Interviewer: The target is a phage protein, with this sequence: MPEQKIVFIQQAPVIRDENGFFQHPDMPDFDEGDGEKCKAWVAEQALEVGMVELEYASDKAVADRYFEAGDPDCSYWEPDRPDGEGWFCLAIHDTDDGPVCWWARRVVTP

The starting binder is a nanobody: DVQLQESGGGLVQAGGSLRLSCAASGSTSSIKVRGWWRQAPGKEREFVARILKSGSIRLADSVKGRFTISIDSAENTLALQMNRLKPEDTAVYYCFAVSRNSYWGQGTQVTVSS

Where is the site?

Designer: It spans target helix residues Y66 to A69, the loop from G70 to P72, strand residue D94 and the loop from T95 to D97, plus loop residues N19 and E55. It mixes aromatic and acidic side chains. Numbering is sequential along each chain, not by an antibody scheme. Every structure and binding outcome here is computed, and none is measured.

Interviewer: The starting nanobody has no reliable pose. What happens with R58K in CDR2 and V98I in CDR3?

Designer: Computed binding goes up, and this becomes the working design. A pose emerges in which K58 forms salt bridges with the target's D64 and E68, while I98 rests against target G70 and P72. Either edit could be responsible.

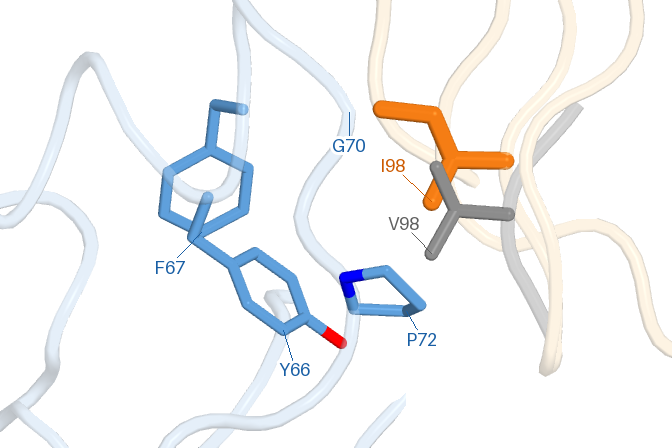
V98I beside target Y66, F67, G70 and P72, with the old side chain gray, the new one orange and target residues blue. Throughout, dashed lines are the polar contacts of just the one model drawn; the text follows the consensus of the predictions, so the two can differ.

Interviewer: What about F96S and R100K, both in CDR3?

Designer: The pair ranks lower and is dropped. F96 only grazes target F67 and E68, while R100 has a salt bridge with target E18. The variant has no dependable pose, so the cause is unclear.

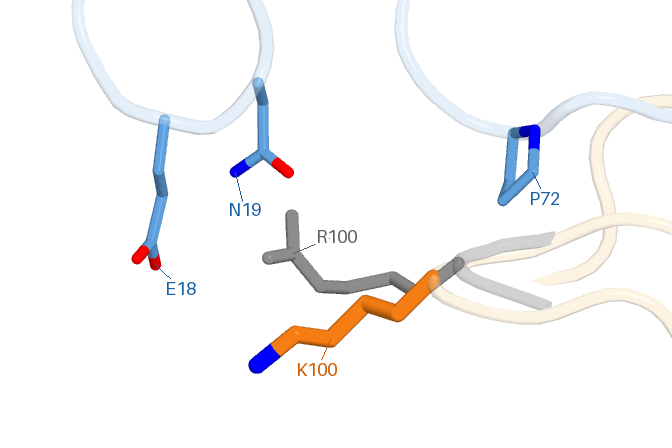
R100K with target E18, N19 and P72.

Interviewer: And R100K with its neighbor N101A?

Designer: The ranking is about level, so the working design stays. K100 loses the bridge to target E18 and just brushes target P72, as residue 101 does before and after. That bridge appears dispensable here.

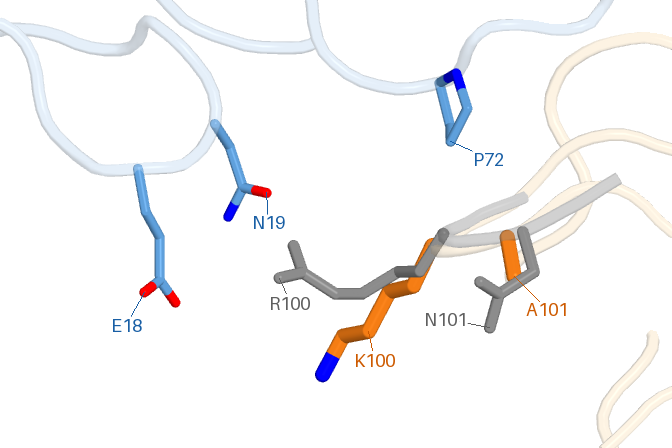
R100K and N101A near target E18, N19 and P72.

Interviewer: How do K32R in CDR1 and the reversal K58R fare?

Designer: They are predicted to bind worse, and the pose becomes uncertain. In the working design, K32 hydrogen-bonds to target Y66 and pairs with D94, while K58 pairs with target D64 and E68. Arginine keeps the charge, so its bulkier, flatter tip may fit poorly at one or both positions.

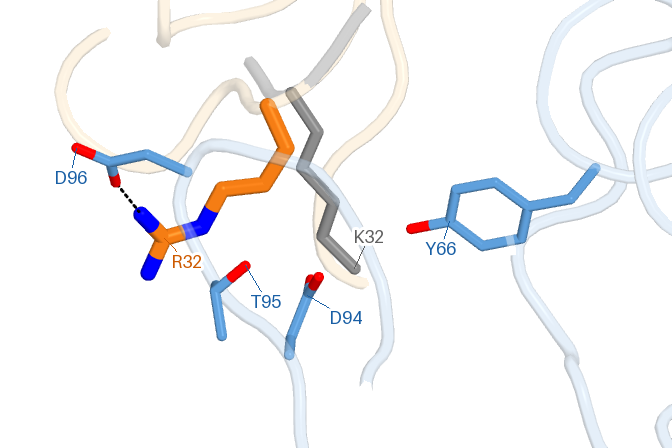
K32R among target Y66, D94, T95 and D96.

Interviewer: What about K53R and S54A in CDR2?

Designer: The calculation strongly disfavors them and settles on no clear pose. K53 lies against target D96. S54 nestles against target D96 and D97, with a backbone-to-backbone hydrogen bond to the former and a side-chain bond to the latter. Alanine lacks the hydroxyl and arginine adds bulk, but their effects can't be separated.

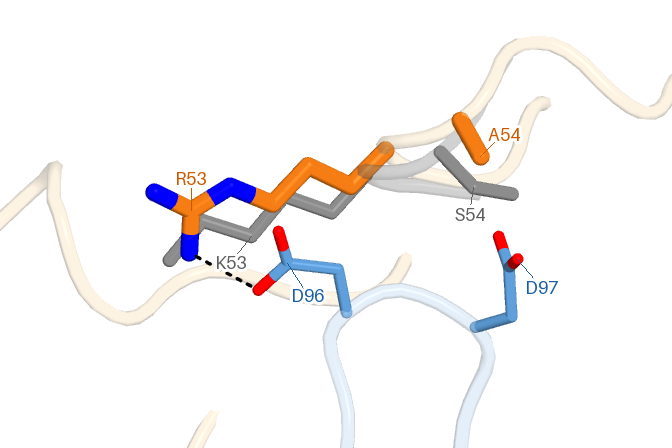
S54A and K53R beside target D96 and D97.

Interviewer: Next come V33I in CDR1 and R50I in CDR2.

Designer: Computed binding rises sharply, and both edits join the working design. V33 touches target F67, whereas I33 reaches Y66 as well. Residue 50 trades a salt bridge with target E55 for contact with F67. Together, the isoleucines plausibly give those aromatic rings a better nonpolar surface to lie on.

The surroundings shift too. K32 switches its salt bridge from target D94 to D96, and binder S56 loses its hydrogen bond to target E55. The binder's F96 and I98 gain contact with target G70 and D71, respectively.

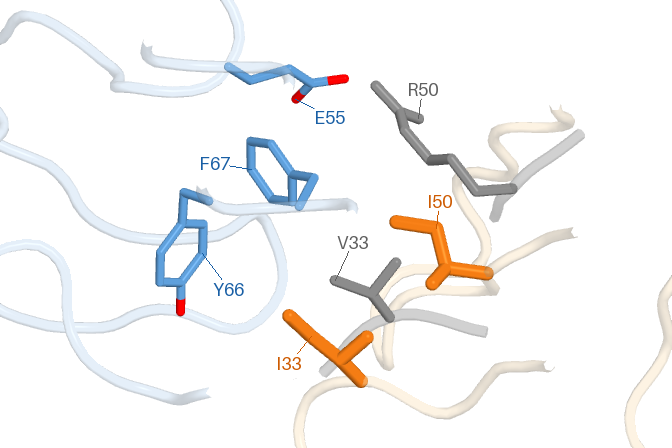
V33I and R50I with target E55, Y66 and F67.

Interviewer: What if I50R restores that arginine, alongside I98R?

Designer: The variant ranks far lower, with no trustworthy pose. I50 sits against target F67, and I98 against target G70, D71 and P72. Long, charged side chains probably suit these close contacts poorly, even on an acidic target.

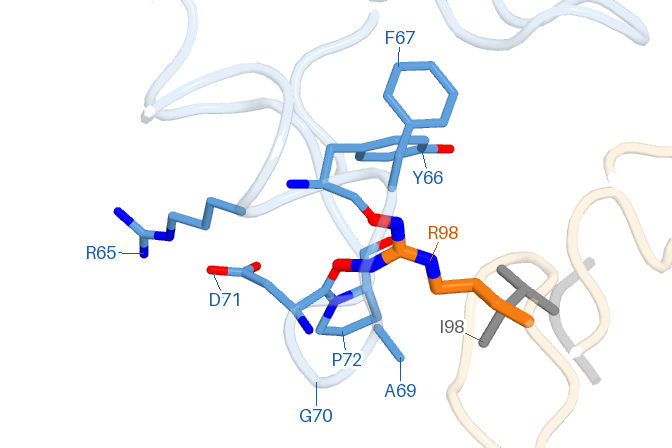
I98R near target F67, G70, D71 and P72.

Interviewer: And S29F in CDR1 with S54G?

Designer: Computed binding is essentially unchanged, and neither edit is kept. Residue 29 has no lasting target contact in either form. G54 retains the backbone-to-backbone bond with target D96 but gives up serine's other contacts with D96 and D97. The hydroxyl therefore seems optional here.

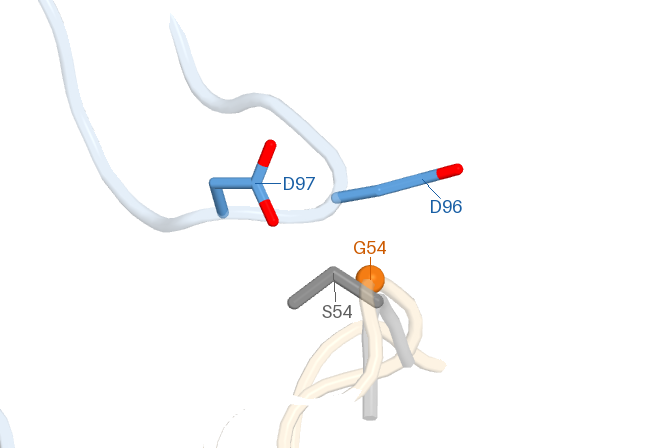
S54G beside target D96 and D97.

Interviewer: How about S54T with S99N in CDR3?

Designer: That pair is predicted to destabilize the complex greatly, leaving the pose unresolved. Threonine keeps a hydroxyl but adds a methyl branch, which could crowd target D96 and D97. S99 only skims target P72, though asparagine there may contribute too.

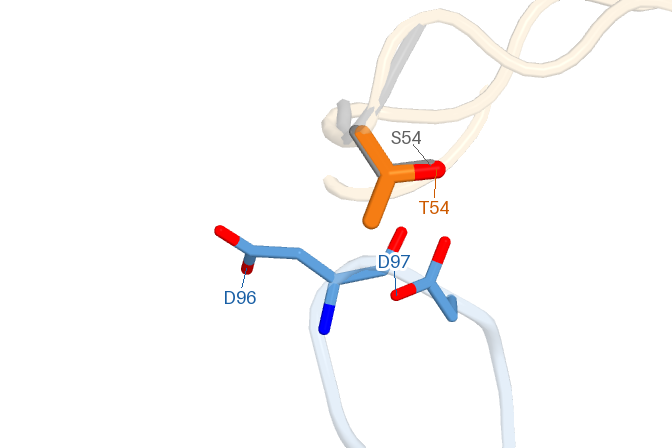
S54T near target D96 and D97, with the variant overlaid on the earlier design's pose.

Interviewer: What do S99L and N101R do?

Designer: Computed binding falls steeply, and no reliable pose remains. Both original residues make only glancing contact with target P72, so lost contacts don't explain it. The larger side chains might disturb the shape of CDR3.

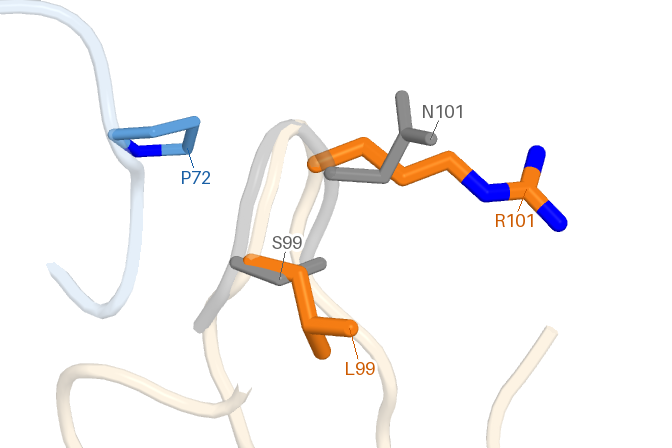
S99L and N101R near target P72.

Interviewer: Now I33D with K58G?

Designer: This is predicted to bind far worse, without a settled pose. Aspartate puts a negative charge where I33 meets target Y66 and F67. Glycine removes K58's salt bridges to target D64 and E68, although it also ends a close approach to the like-charged target K60. Either edit could account for the drop.

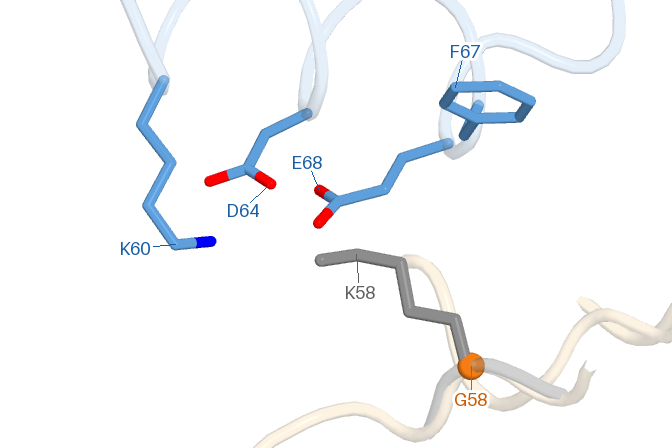
K58G near target K60, D64, F67 and E68, with the variant overlaid on the earlier design's pose.

Interviewer: What about S54D with the reversal I98V?

Designer: They are heavily disfavored, and the pose is uncertain. Aspartate at 54 would face the target's D96 and D97, inviting repulsion. Valine offers less surface than isoleucine to target G70, D71 and P72. Both explanations are plausible, and neither is isolated.

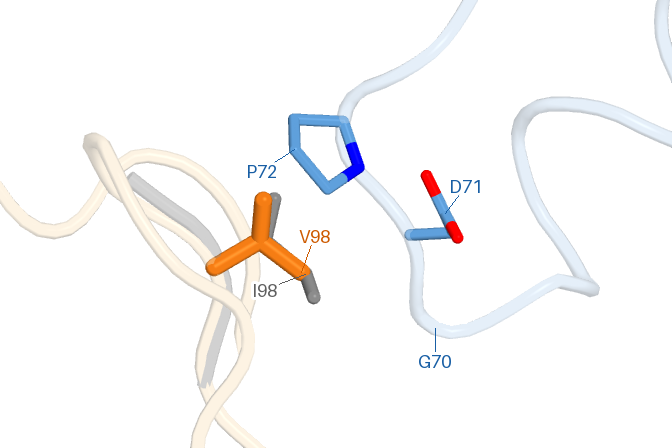
I98V near target G70, D71 and P72, with the variant overlaid on the earlier design's pose.

Interviewer: And R100S alone?

Designer: It ranks lower and is set aside. In the current working design, R100 hydrogen-bonds through its backbone to target N19, and serine keeps that bond. The contacts don't explain the decline, though losing a positive charge near an acidic target might.

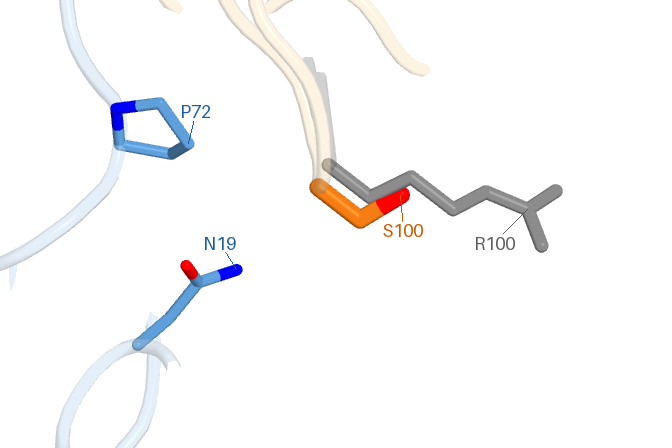
R100S with target N19 and P72.

Interviewer: What happens when R100K comes with N101G?

Designer: The ranking drops a long way. With no firm pose, the fate of R100's bond to target N19 and N101's light touch on target P72 is unknown. Glycine may loosen the loop. R100K was tolerated alongside N101A, but in an earlier working design, so it can't be cleared.

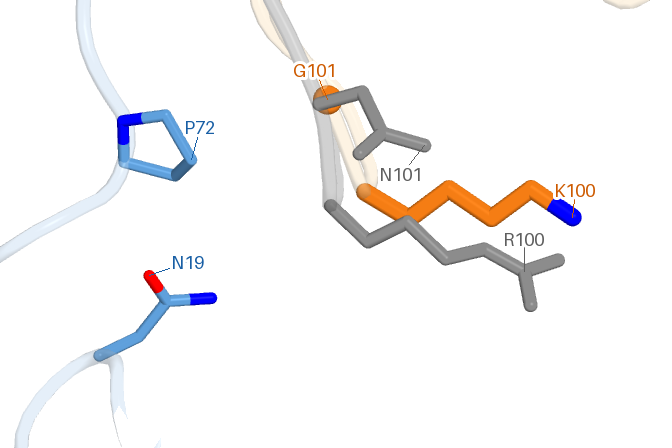
R100K and N101G near target N19 and P72.

Interviewer: How does I50L fare on its own?

Designer: It is predicted to destabilize the complex severely, and the pose is no longer reliable. Leucine matches isoleucine in size and is similarly nonpolar, but it branches farther from the backbone. That suggests the fit against target F67 depends on shape as well as hydrophobicity.

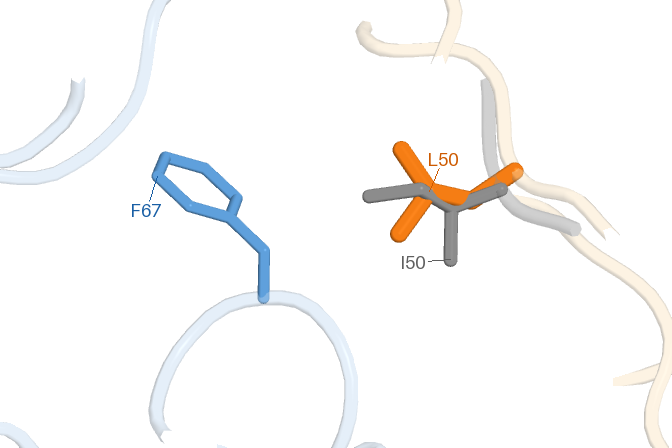
I50L beside target F67.

Interviewer: And S54L alone?

Designer: Computed binding goes far down, with no convincing pose. Leucine brings nonpolar bulk to the spot where serine hydrogen-bonds with target D96 and D97. Since the glycine variant holds its rank without a hydroxyl, crowding is the likelier cause. Even the alanine variant ranks far lower, though it also carries K53R.

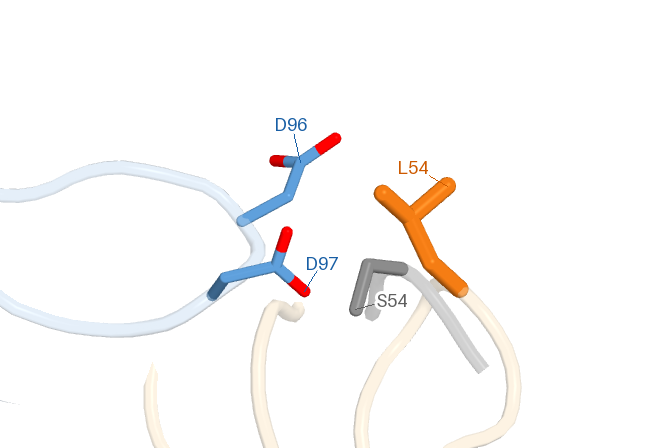
S54L beside target D96 and D97.

Interviewer: What about F96S by itself?

Designer: The calculation favors it, and it enters the working design. F96 rests on target G70, whereas S96 has no persistent target contact. Framework W37 now meets G70, and K58 gains contact with target F67. In exchange, K58 loses its packing and salt bridge with target E68, and I98 leaves target D71.

Removing the ring may let the binder settle differently against the target. The same edit ranked lower with R100K in an earlier design, so its effect seems to depend on context.

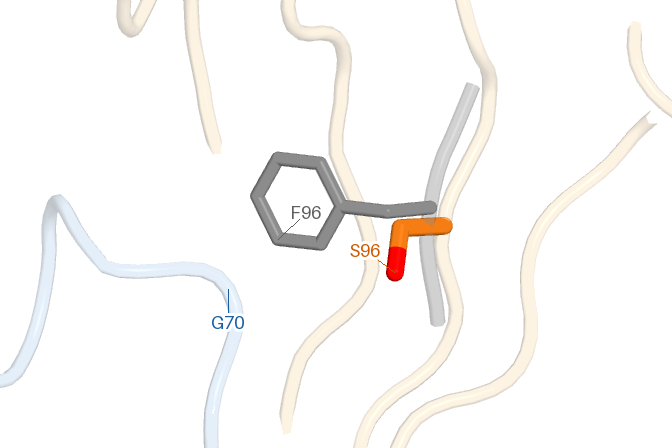
F96S near target G70.

Interviewer: Next, I50P and L52V in CDR2?

Designer: The variant is predicted to bind much worse, and its pose is unresolved. Both original residues touch target F67, and L52 also reaches target D97. Valine shortens that reach, while proline restricts the backbone and removes its amide hydrogen. Either could spoil the fit.

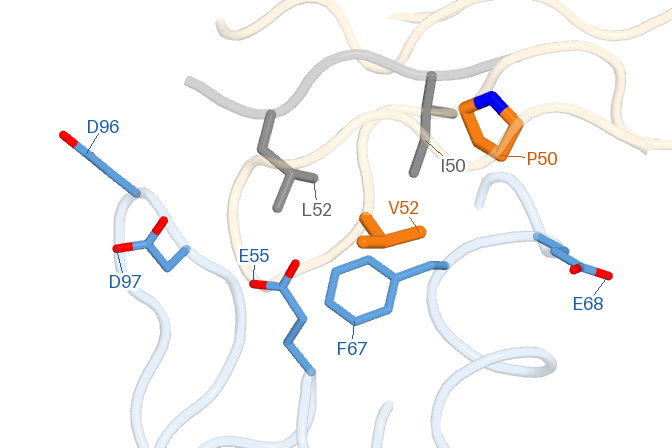
L52V and I50P near target E55, F67, E68, D96 and D97, with the variant overlaid on the earlier design's pose.

Interviewer: And I33P with I50S?

Designer: They rank far lower, with no dependable pose. Here I33 lies against target Y66 and I50 against target F67. Proline may distort the backbone, and small, polar serine would cover less of the ring, so the pair probably undermines the aromatic contact.

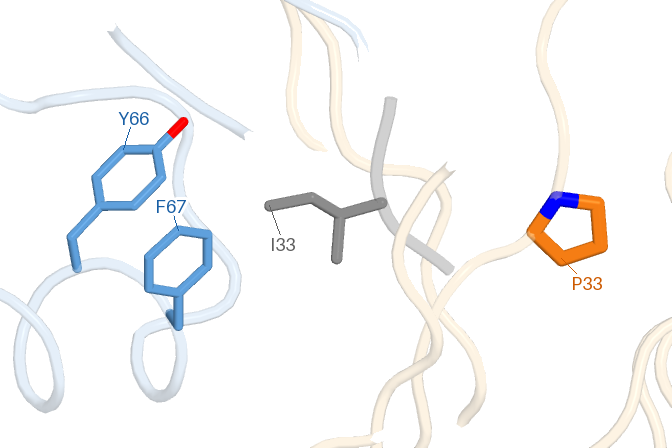
I33P near target Y66 and F67, with the variant overlaid on the earlier design's pose.

Interviewer: Which design is best overall?

Designer: The one carrying V33I, R50I, R58K, F96S and V98I. It ranks far above the start, and its interface is predicted with confidence. Its sequence is: DVQLQESGGGLVQAGGSLRLSCAASGSTSSIKIRGWWRQAPGKEREFVAIILKSGSIKLADSVKGRFTISIDSAENTLALQMNRLKPEDTAVYYCSAISRNSYWGQGTQVTVSS

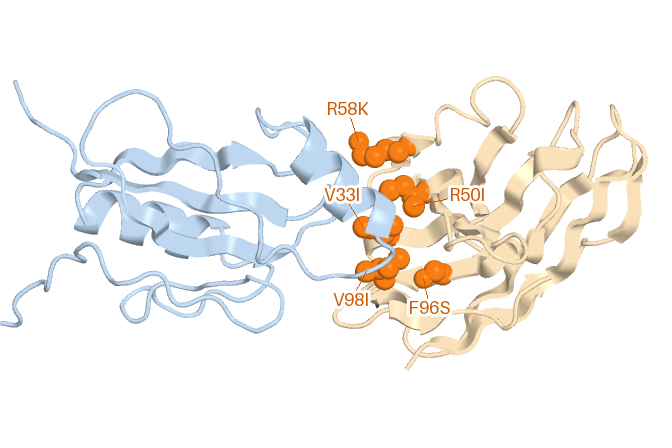
The whole final complex, with the target pale blue, the binder pale orange and side chains that differ from the start as orange spheres.

Interviewer: So what does this target want from a binder?

Designer: The predictions favor a closely fitted nonpolar surface for the target's aromatic pair: binder I33 on Y66, and I50 and L52 on F67. Isoleucine at 50 has the clearest support, since even leucine ranks far lower. Binder I98 covers target G70 and P72. The framework takes part too, with W37 against target E68 to G70 and hydrogen-bonded to the E68 backbone, F47 on E68, and W104 on G70.

Around that surface, they favor positive or small polar residues facing the acids. Binder K32 pairs with target D96, K53 lies against it, and K58 pairs with target E55 while touching F67. Position 54 does best with serine or glycine, keeping the backbone bond to target D96. Arginine is preferred to serine at 100, near target N19, and serine to phenylalanine at binder position 96 in this setting.

The predictions argue against bulk at 54. Paired edits, which are less conclusive, also warn against acids at 33 or 54, arginine at 50 or 98, proline at 33 or 50, and enlarging 99 and 101 together.